# Fitting a helical minibinder to a thioesterase domain

How can a small helical protein cover an exposed patch of valine, leucine and aromatic side chains while accommodating the charges around it? That is the problem posed by this site on a thioesterase domain-containing protein from Candidatus Yanofskybacteria. All structures and binding effects here come from computation, not experiment.

Target sequence: MNERIDQLRQRFDTEPLVIFMDIKLEKIGKGYAVLTALIRPEFLIAGKRIVQGGVIDVIADFAGVYAAMSTIPVSEEEFHTPAQTLTTHFLRPISGDEHLIRAVALVSDETRGHVIVNVDTYTAAEFAPHVNSNKKASTRICFSKPRKR

Starting binder, 74 residues: SEFVDFLIAQFQQGEHAGQLQYLAKKTQRKMAETGNDDPEAVAREVLKDTFGDEIDEAQLQAMIELVLARMRAQ

The predicted pose of the binder on its target:
Amino acid sequence: MNERIDQLRQRFDTEPLVIFMDIKLEKIGKGYAVLTALIRPEFLIAGKRIVQGGVIDVIADFAGVYAAMSTIPVSEEEFHTPAQTLTTHFLRPISGDEHLIRAVALVSDETRGHVIVNVDTYTAAEFAPHVNSNKKASTRICFSKPRKR
Amino acid sequence: SEFVDFLIAQFQQGEHAGQLQYLAKKTQRKMAETGNDDPEAVAREVLKDTFGDEIDEAQLQAMIELVLARMRAQ
């Protein structure tokens, strides 16, 4: 329905790292994206059965950039991406015994030059009202917008 | 959808304040751009545009109340 959203859905499946990690685009709309990834042995810190923080950051980065790009009208150029800044607070470890990583990216501010996205990472399989207390990580991402002219 | 129920619950608990603020700012900008001074009507339009088929009427009403409350708190 929205031309930009349709373009992003099609592009998502062509991203080499998305394919390599088998990340799925669960939802996308204007200013939000929800991505999932099944937890794989390759995601774990050697010897600790805990998901590598870098894996969380990669998933959050993709969720954030797609949430940000979804706010750009089709009449404007896309971001030159990558993120200008990415800061993650690792709140609780994700156990290798869990099955799914879900990143919920929500645009929280937009200026002429930037889009700010907050991405929260969970391991819940469903959106339930009580799942909020199990947030595993919180990421803030700043994207530079293309200049007009 | 269950995603919108999740967001409503998050906003009611004070979580994701930035996203709620962003929706409030979009509503205010849209009011200024269109000259429409009915905040409820503009918030409805912004939320329908944002969430599309994910949001039903009951969820829309709850979300409108949250957006309007946020606008008044500014």

The binder starts with helix 1 against target Y32, V34, L106 and F127, helix 2 along the strand at target L106 to E110, and helix 3 beside target K30 and Y32. Every substitution is in the binder, and each variant is built on and compared with the best design so far.

## Variant 1

Q: What does H16F do in the loop after helix 1?

A: Predicted binding is about the same. The phenylalanine keeps histidine's contact with target L106 and D120 but cannot hydrogen-bond to D120, so that bond seems dispensable. H16 stays.

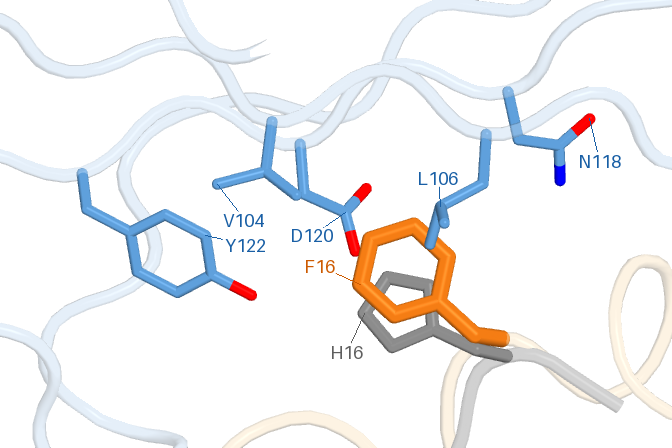
H16F, with the old side chain gray, the new one orange, and target residues including L106 and D120 blue. These views use one predicted model apiece and draw its polar contacts as dashes; the description keeps to bonds found in a majority of the models.

## Variant 2

Q: How does Y22W in helix 2 fare?

A: It is expected to bind about equally well. The larger ring keeps target V107, D109 and the hydrogen bond to E110, and trades S108 for K30, G31 and T71. Either aromatic appears to fit, and Y22 is retained.

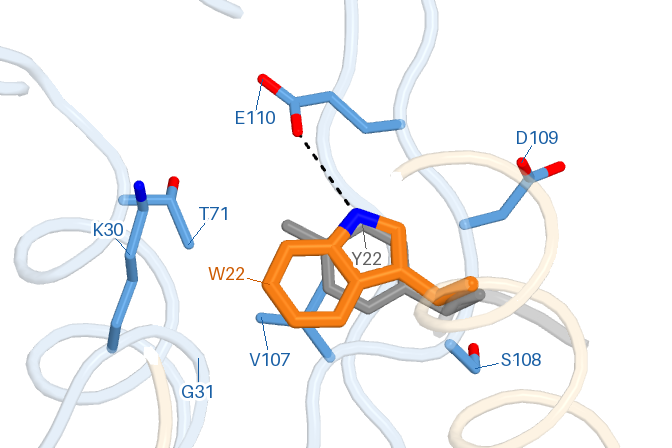
Y22W near target G31, T71, V107 and E110.

## Variant 3

Q: What comes of F6E+E15L+Q19Y+K25G?

A: The prediction hardly moves, and nothing is kept. Binder Y19 adds contact with target G31 and a hydrogen bond to the K30 backbone. However, binder position 6 leaves target Y122 and F127, and the salt bridges to target K135 and D109 vanish. Gains and losses may cancel.

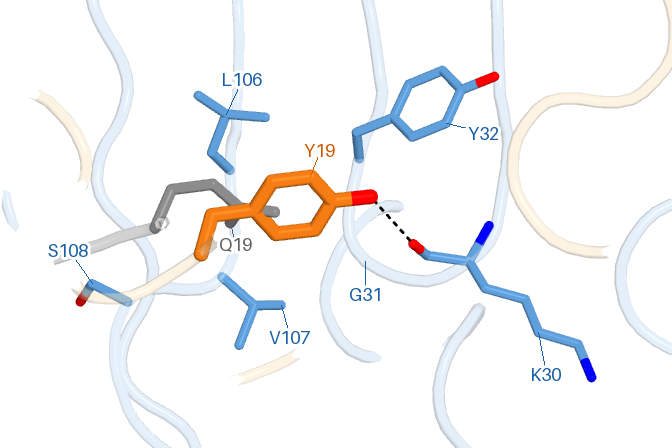
Q19Y beside target K30, G31, L106 and V107.

## Variant 4

Q: And Q19F alone, in helix 2?

A: This variant is predicted to bind far more tightly and becomes the best design so far. Glutamine touched target L106 and hydrogen-bonded to the V107 backbone; phenylalanine gives up that bond and spans L106 and G31. Glycine's lack of a side chain plausibly lets a flat ring settle close and bury nonpolar surface. In variant 3, tyrosine's hydroxyl or the accompanying substitutions may have offset a similar benefit.

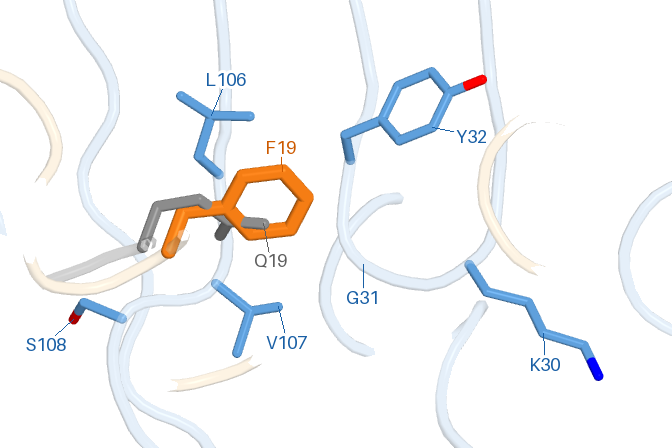
Q19F with target G31, Y32, L106 and V107.

## Variant 5

Q: What is the effect of Q10R in helix 1?

A: Expected affinity is essentially unchanged, so Q10 stays. Arginine keeps the hydrogen bond to target N132 and adds one to the V131 backbone, while binder H16 loses its bond to target D120. Polar bonds at an exposed loop compete with water, which may limit their value.

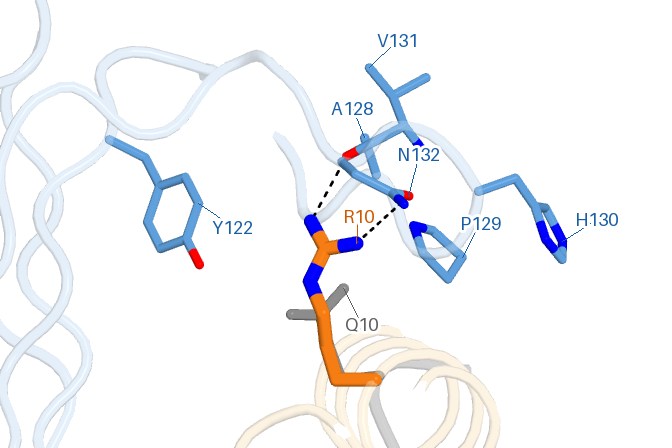
Q10R near target V131 and N132.

## Variant 6

Q: How does G18R+F19L+R29Y+D49Y compare?

A: It is expected to be a much weaker binder and is dropped. No reliable bound arrangement emerges, so the new contacts are unknown. The substitutions remove the ring over target G31 and L106 and the acid paired with target K30, and add bulk near target S108. None can be blamed individually.

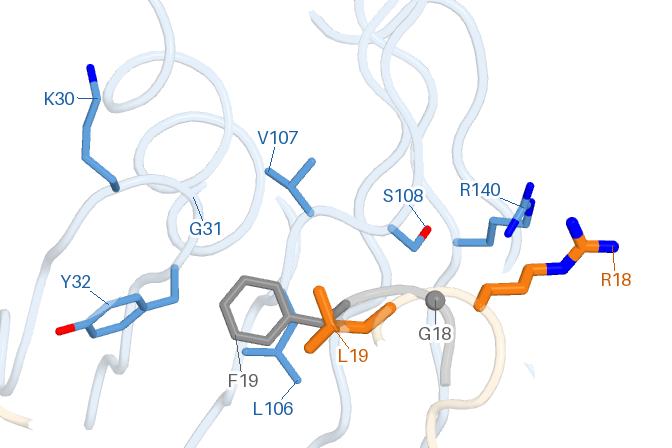
F19L and G18R near target G31, L106 and S108.

## Variant 7

Q: What happens with Y22P in helix 2?

A: Predicted binding is far weaker, and Y22 stays. Tyrosine rested against target V107, whereas proline meets only S108. Proline lacks both an aromatic ring and the backbone NH that a helix needs, so lost surface and a distorted helix are both plausible causes.

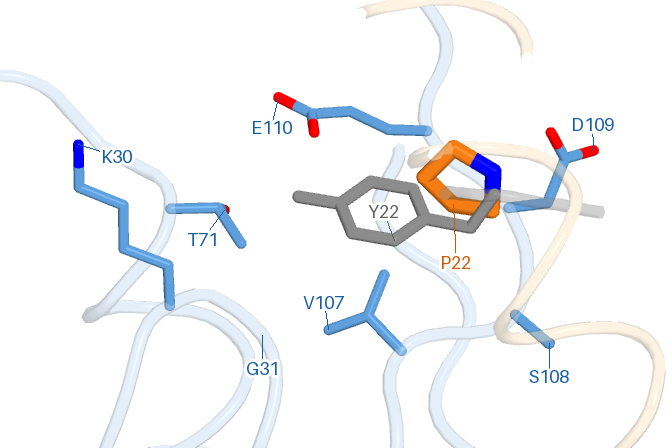
Y22P beside target V107 and S108.

## Variant 8

Q: Where does D5K+F6E+F11I+L23Q leave the design?

A: Its predicted affinity is about level, and it is not adopted. Binder positions 5, 11 and 23 make no lasting target contact before or after. Binder E6 only grazes target P129 and H130, giving up Y122, F127 and V131. New contacts from binder F3 and Y22 may compensate.

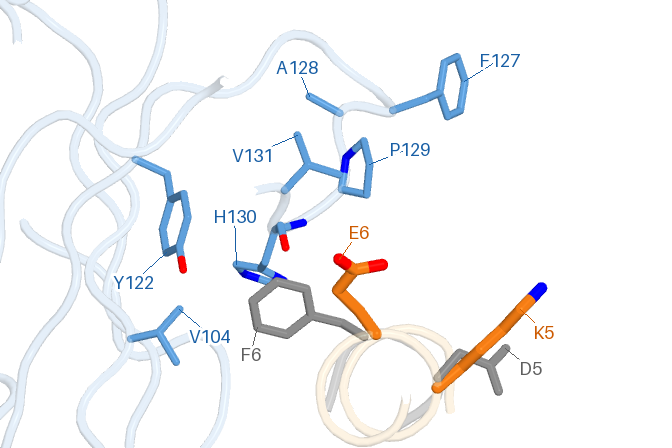
F6E and D5K near target Y122, F127, P129 and H130.

## Variant 9

Q: What does H16Y+G18D+K26Q+T50M do?

A: No real change in binding is predicted, so the set is left behind. Binder Y16 adds a hydrogen bond to target Y122, D18 settles against target S108, and M50 shifts from target Y32 to K30. Binder F19 loses target G31, possibly offsetting any gain.

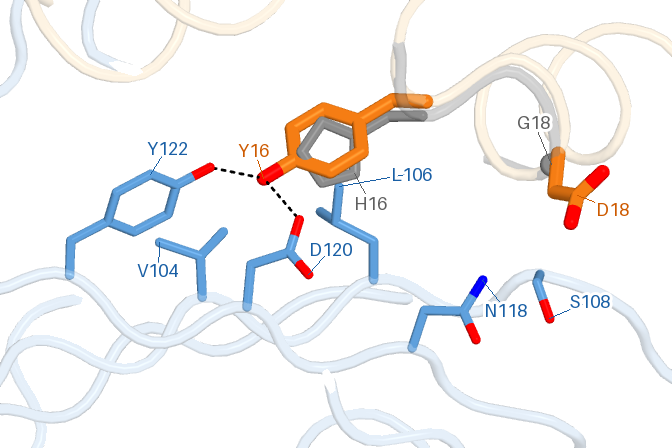
H16Y and G18D with target S108, D120 and Y122.

## Variant 10

Q: How does F6M+E15R+R29Q+D49A fare?

A: It is predicted to bind more weakly and is discarded. Binder M6 holds none of phenylalanine's contacts, and the salt bridges from binder E15 and D49 to target K135 and K30 disappear. Since variants 3 and 8 tolerate losing F6, the combined losses are a likelier explanation than the ring alone.

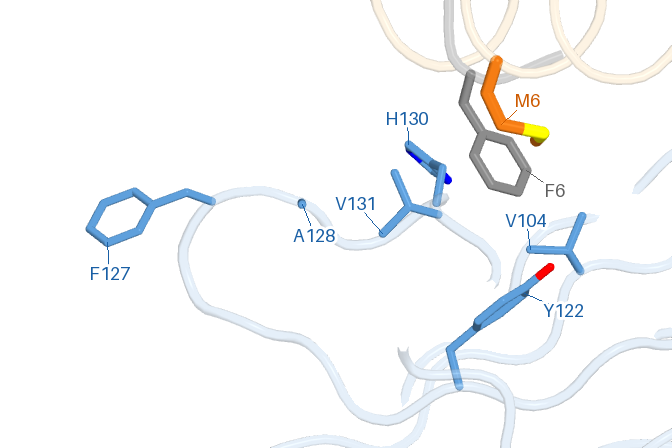
F6M near target Y122, F127 and V131.

## Variant 11

Q: What follows from E2W at the start of helix 1?

A: The variant is expected to be neither stronger nor weaker, and E2 remains. Tryptophan keeps target F127 and also reaches E26, K27 and R102, but binder F3 loses F127. Extra contact with this charged rim appears to bring little.

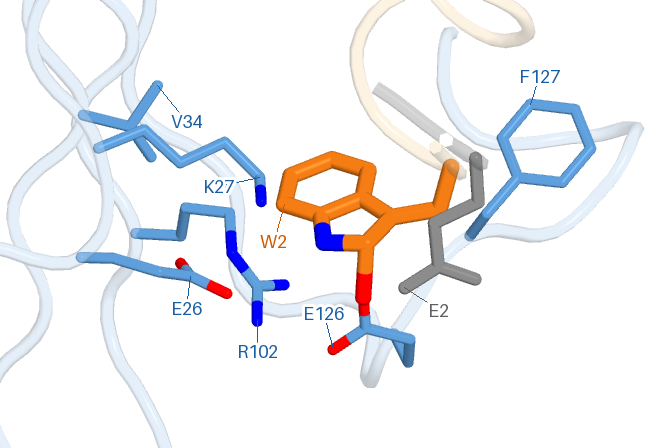
E2W among target E26, K27, R102 and F127.

## Variant 12

Q: What is the result of F6E+Q10E+Q13A+G18D?

A: A weaker binder is expected, and the set is not kept. Binder E6 trades nonpolar contacts for a salt bridge to target R102. Binder positions 10 and 13 lose their hydrogen bonds to target N132, though E10 bonds to the target H130 backbone and D18 to target N118. Binder F19 loses target G31, but it also does so in variants 8 and 9, so no single cause stands out.

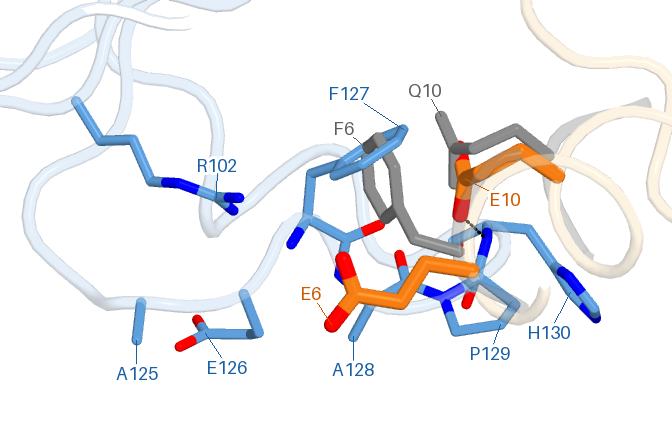
F6E and Q10E near target R102, P129 and H130.

## Variant 13

Q: How does F3L+F6Y+F19I+E54W compare?

A: Much weaker binding is predicted, with no trustworthy placement on the target, and it is set aside. Binder F3 had covered target K27, Y32, V34 and F127, and binder E54 had paired with target K27. Those contacts are all at risk, and binder position 19 again loses its ring, but the effects cannot be separated.

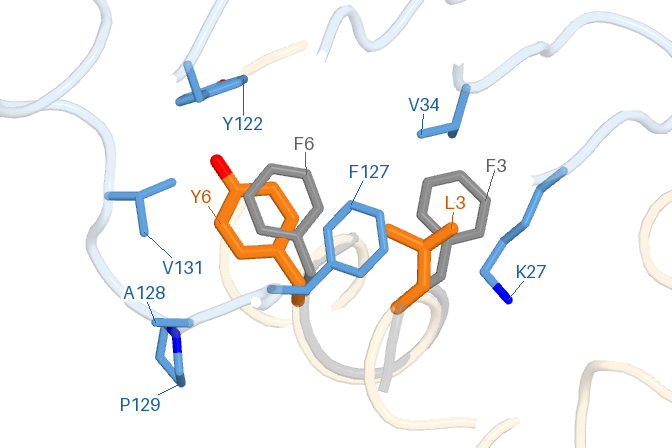
F6Y and F3L, overlaid on the earlier design's pose, near target Y32's neighbour V34 and target Y122 and F127.

## Variant 14

Q: What comes of Q10E+A17P+K26Q+T50A?

A: It is predicted to bind more tightly and becomes the best design so far. Binder E10 exchanges target N132 for contact with P129 and a hydrogen bond to the H130 backbone. Binder P17 makes no steady target contact but may stabilize the start of helix 2, where proline is readily accommodated. Binder Q26 stays peripheral. The smaller A50 withdraws from target Y32 as binder F19 gains it, perhaps by making room. Credit belongs to the set, since Q10E and K26Q also occur in variants without a gain.

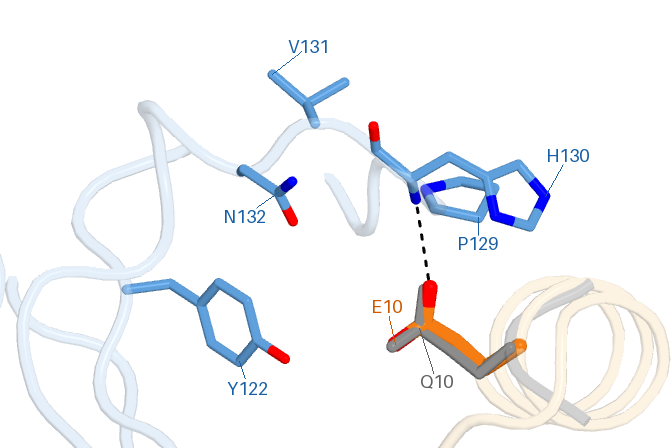
Q10E beside target P129, H130 and N132.

## Variant 15

Q: What does R29Q do in helix 2?

A: Predicted binding holds roughly steady, and R29 is retained. Arginine only brushed target E110, and glutamine makes no lasting contact, suggesting that this charge contributes little.

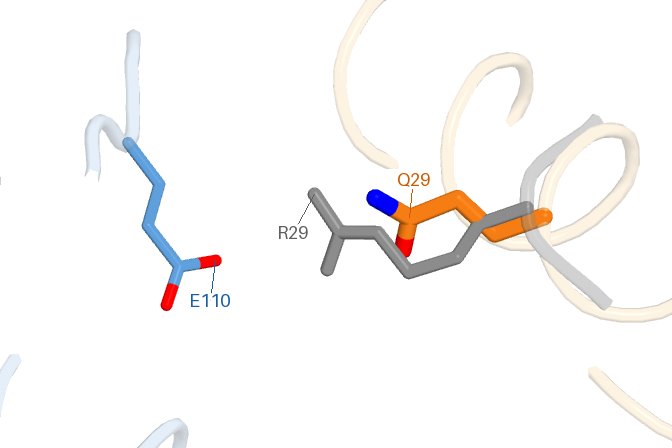
R29Q with target E110.

## Variant 16

Q: What happens with E2F+L7W+Y22E+D49L?

A: It is expected to bind far more weakly and is not adopted. No dependable complex is obtained. Binder W7 might crowd target L106, while binder E22 replaces a ring with an acid near target D109 and E110. Both explanations are conjecture.

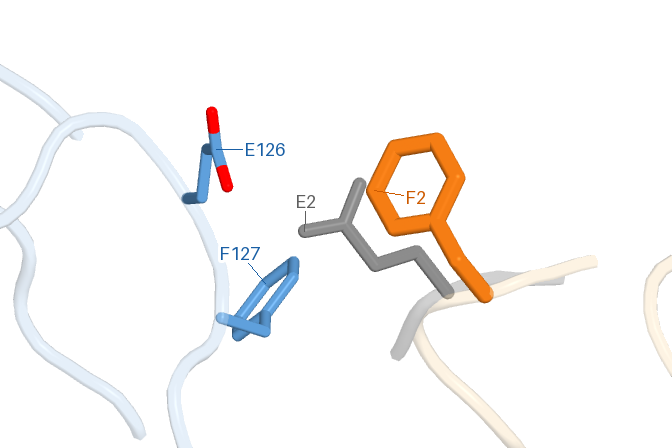
E2F, overlaid on the earlier design's pose, near target E126 and F127.

## What the target wants

The best design overall is variant 14, carrying Q10E+A17P+Q19F+K26Q+T50A. It is predicted to bind far more tightly than the starting binder.

Final sequence: SEFVDFLIAEFQQGEHPGFLQYLAKQTQRKMAETGNDDPEAVAREVLKDAFGDEIDEAQLQAMIELVLARMRAQ

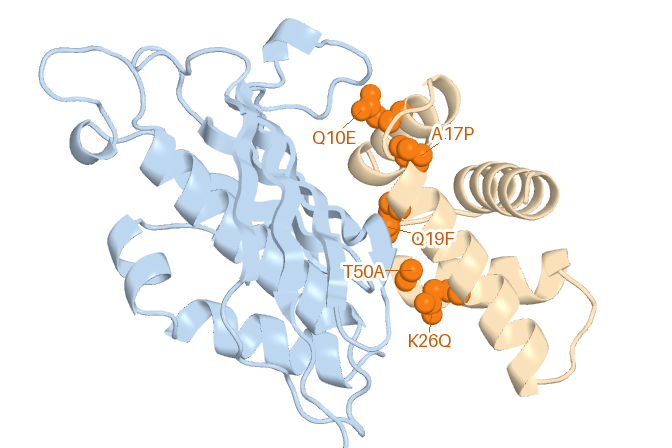
The final complex, with the target pale blue, the binder pale orange and side chains changed from the start as orange spheres.

Above all, the predictions favor phenylalanine at binder position 19, over target G31, Y32 and L106. They also favor an aromatic, tyrosine or tryptophan, at binder position 22 beside target V107. Binder F3, L7 and F51 complete the nonpolar cover, although none is tested alone. Binder positions 2, 6, 10, 16 and 29 tolerate some change, and E10, P17, Q26 and A50 are favored as a group.

The predictions argue against proline at binder position 22 and against combinations that strip the rings from binder positions 3, 19 or 22. Removing several salt bridges together is a risk, and added hydrogen bonds or bulk at the rim bring no reliable predicted gain.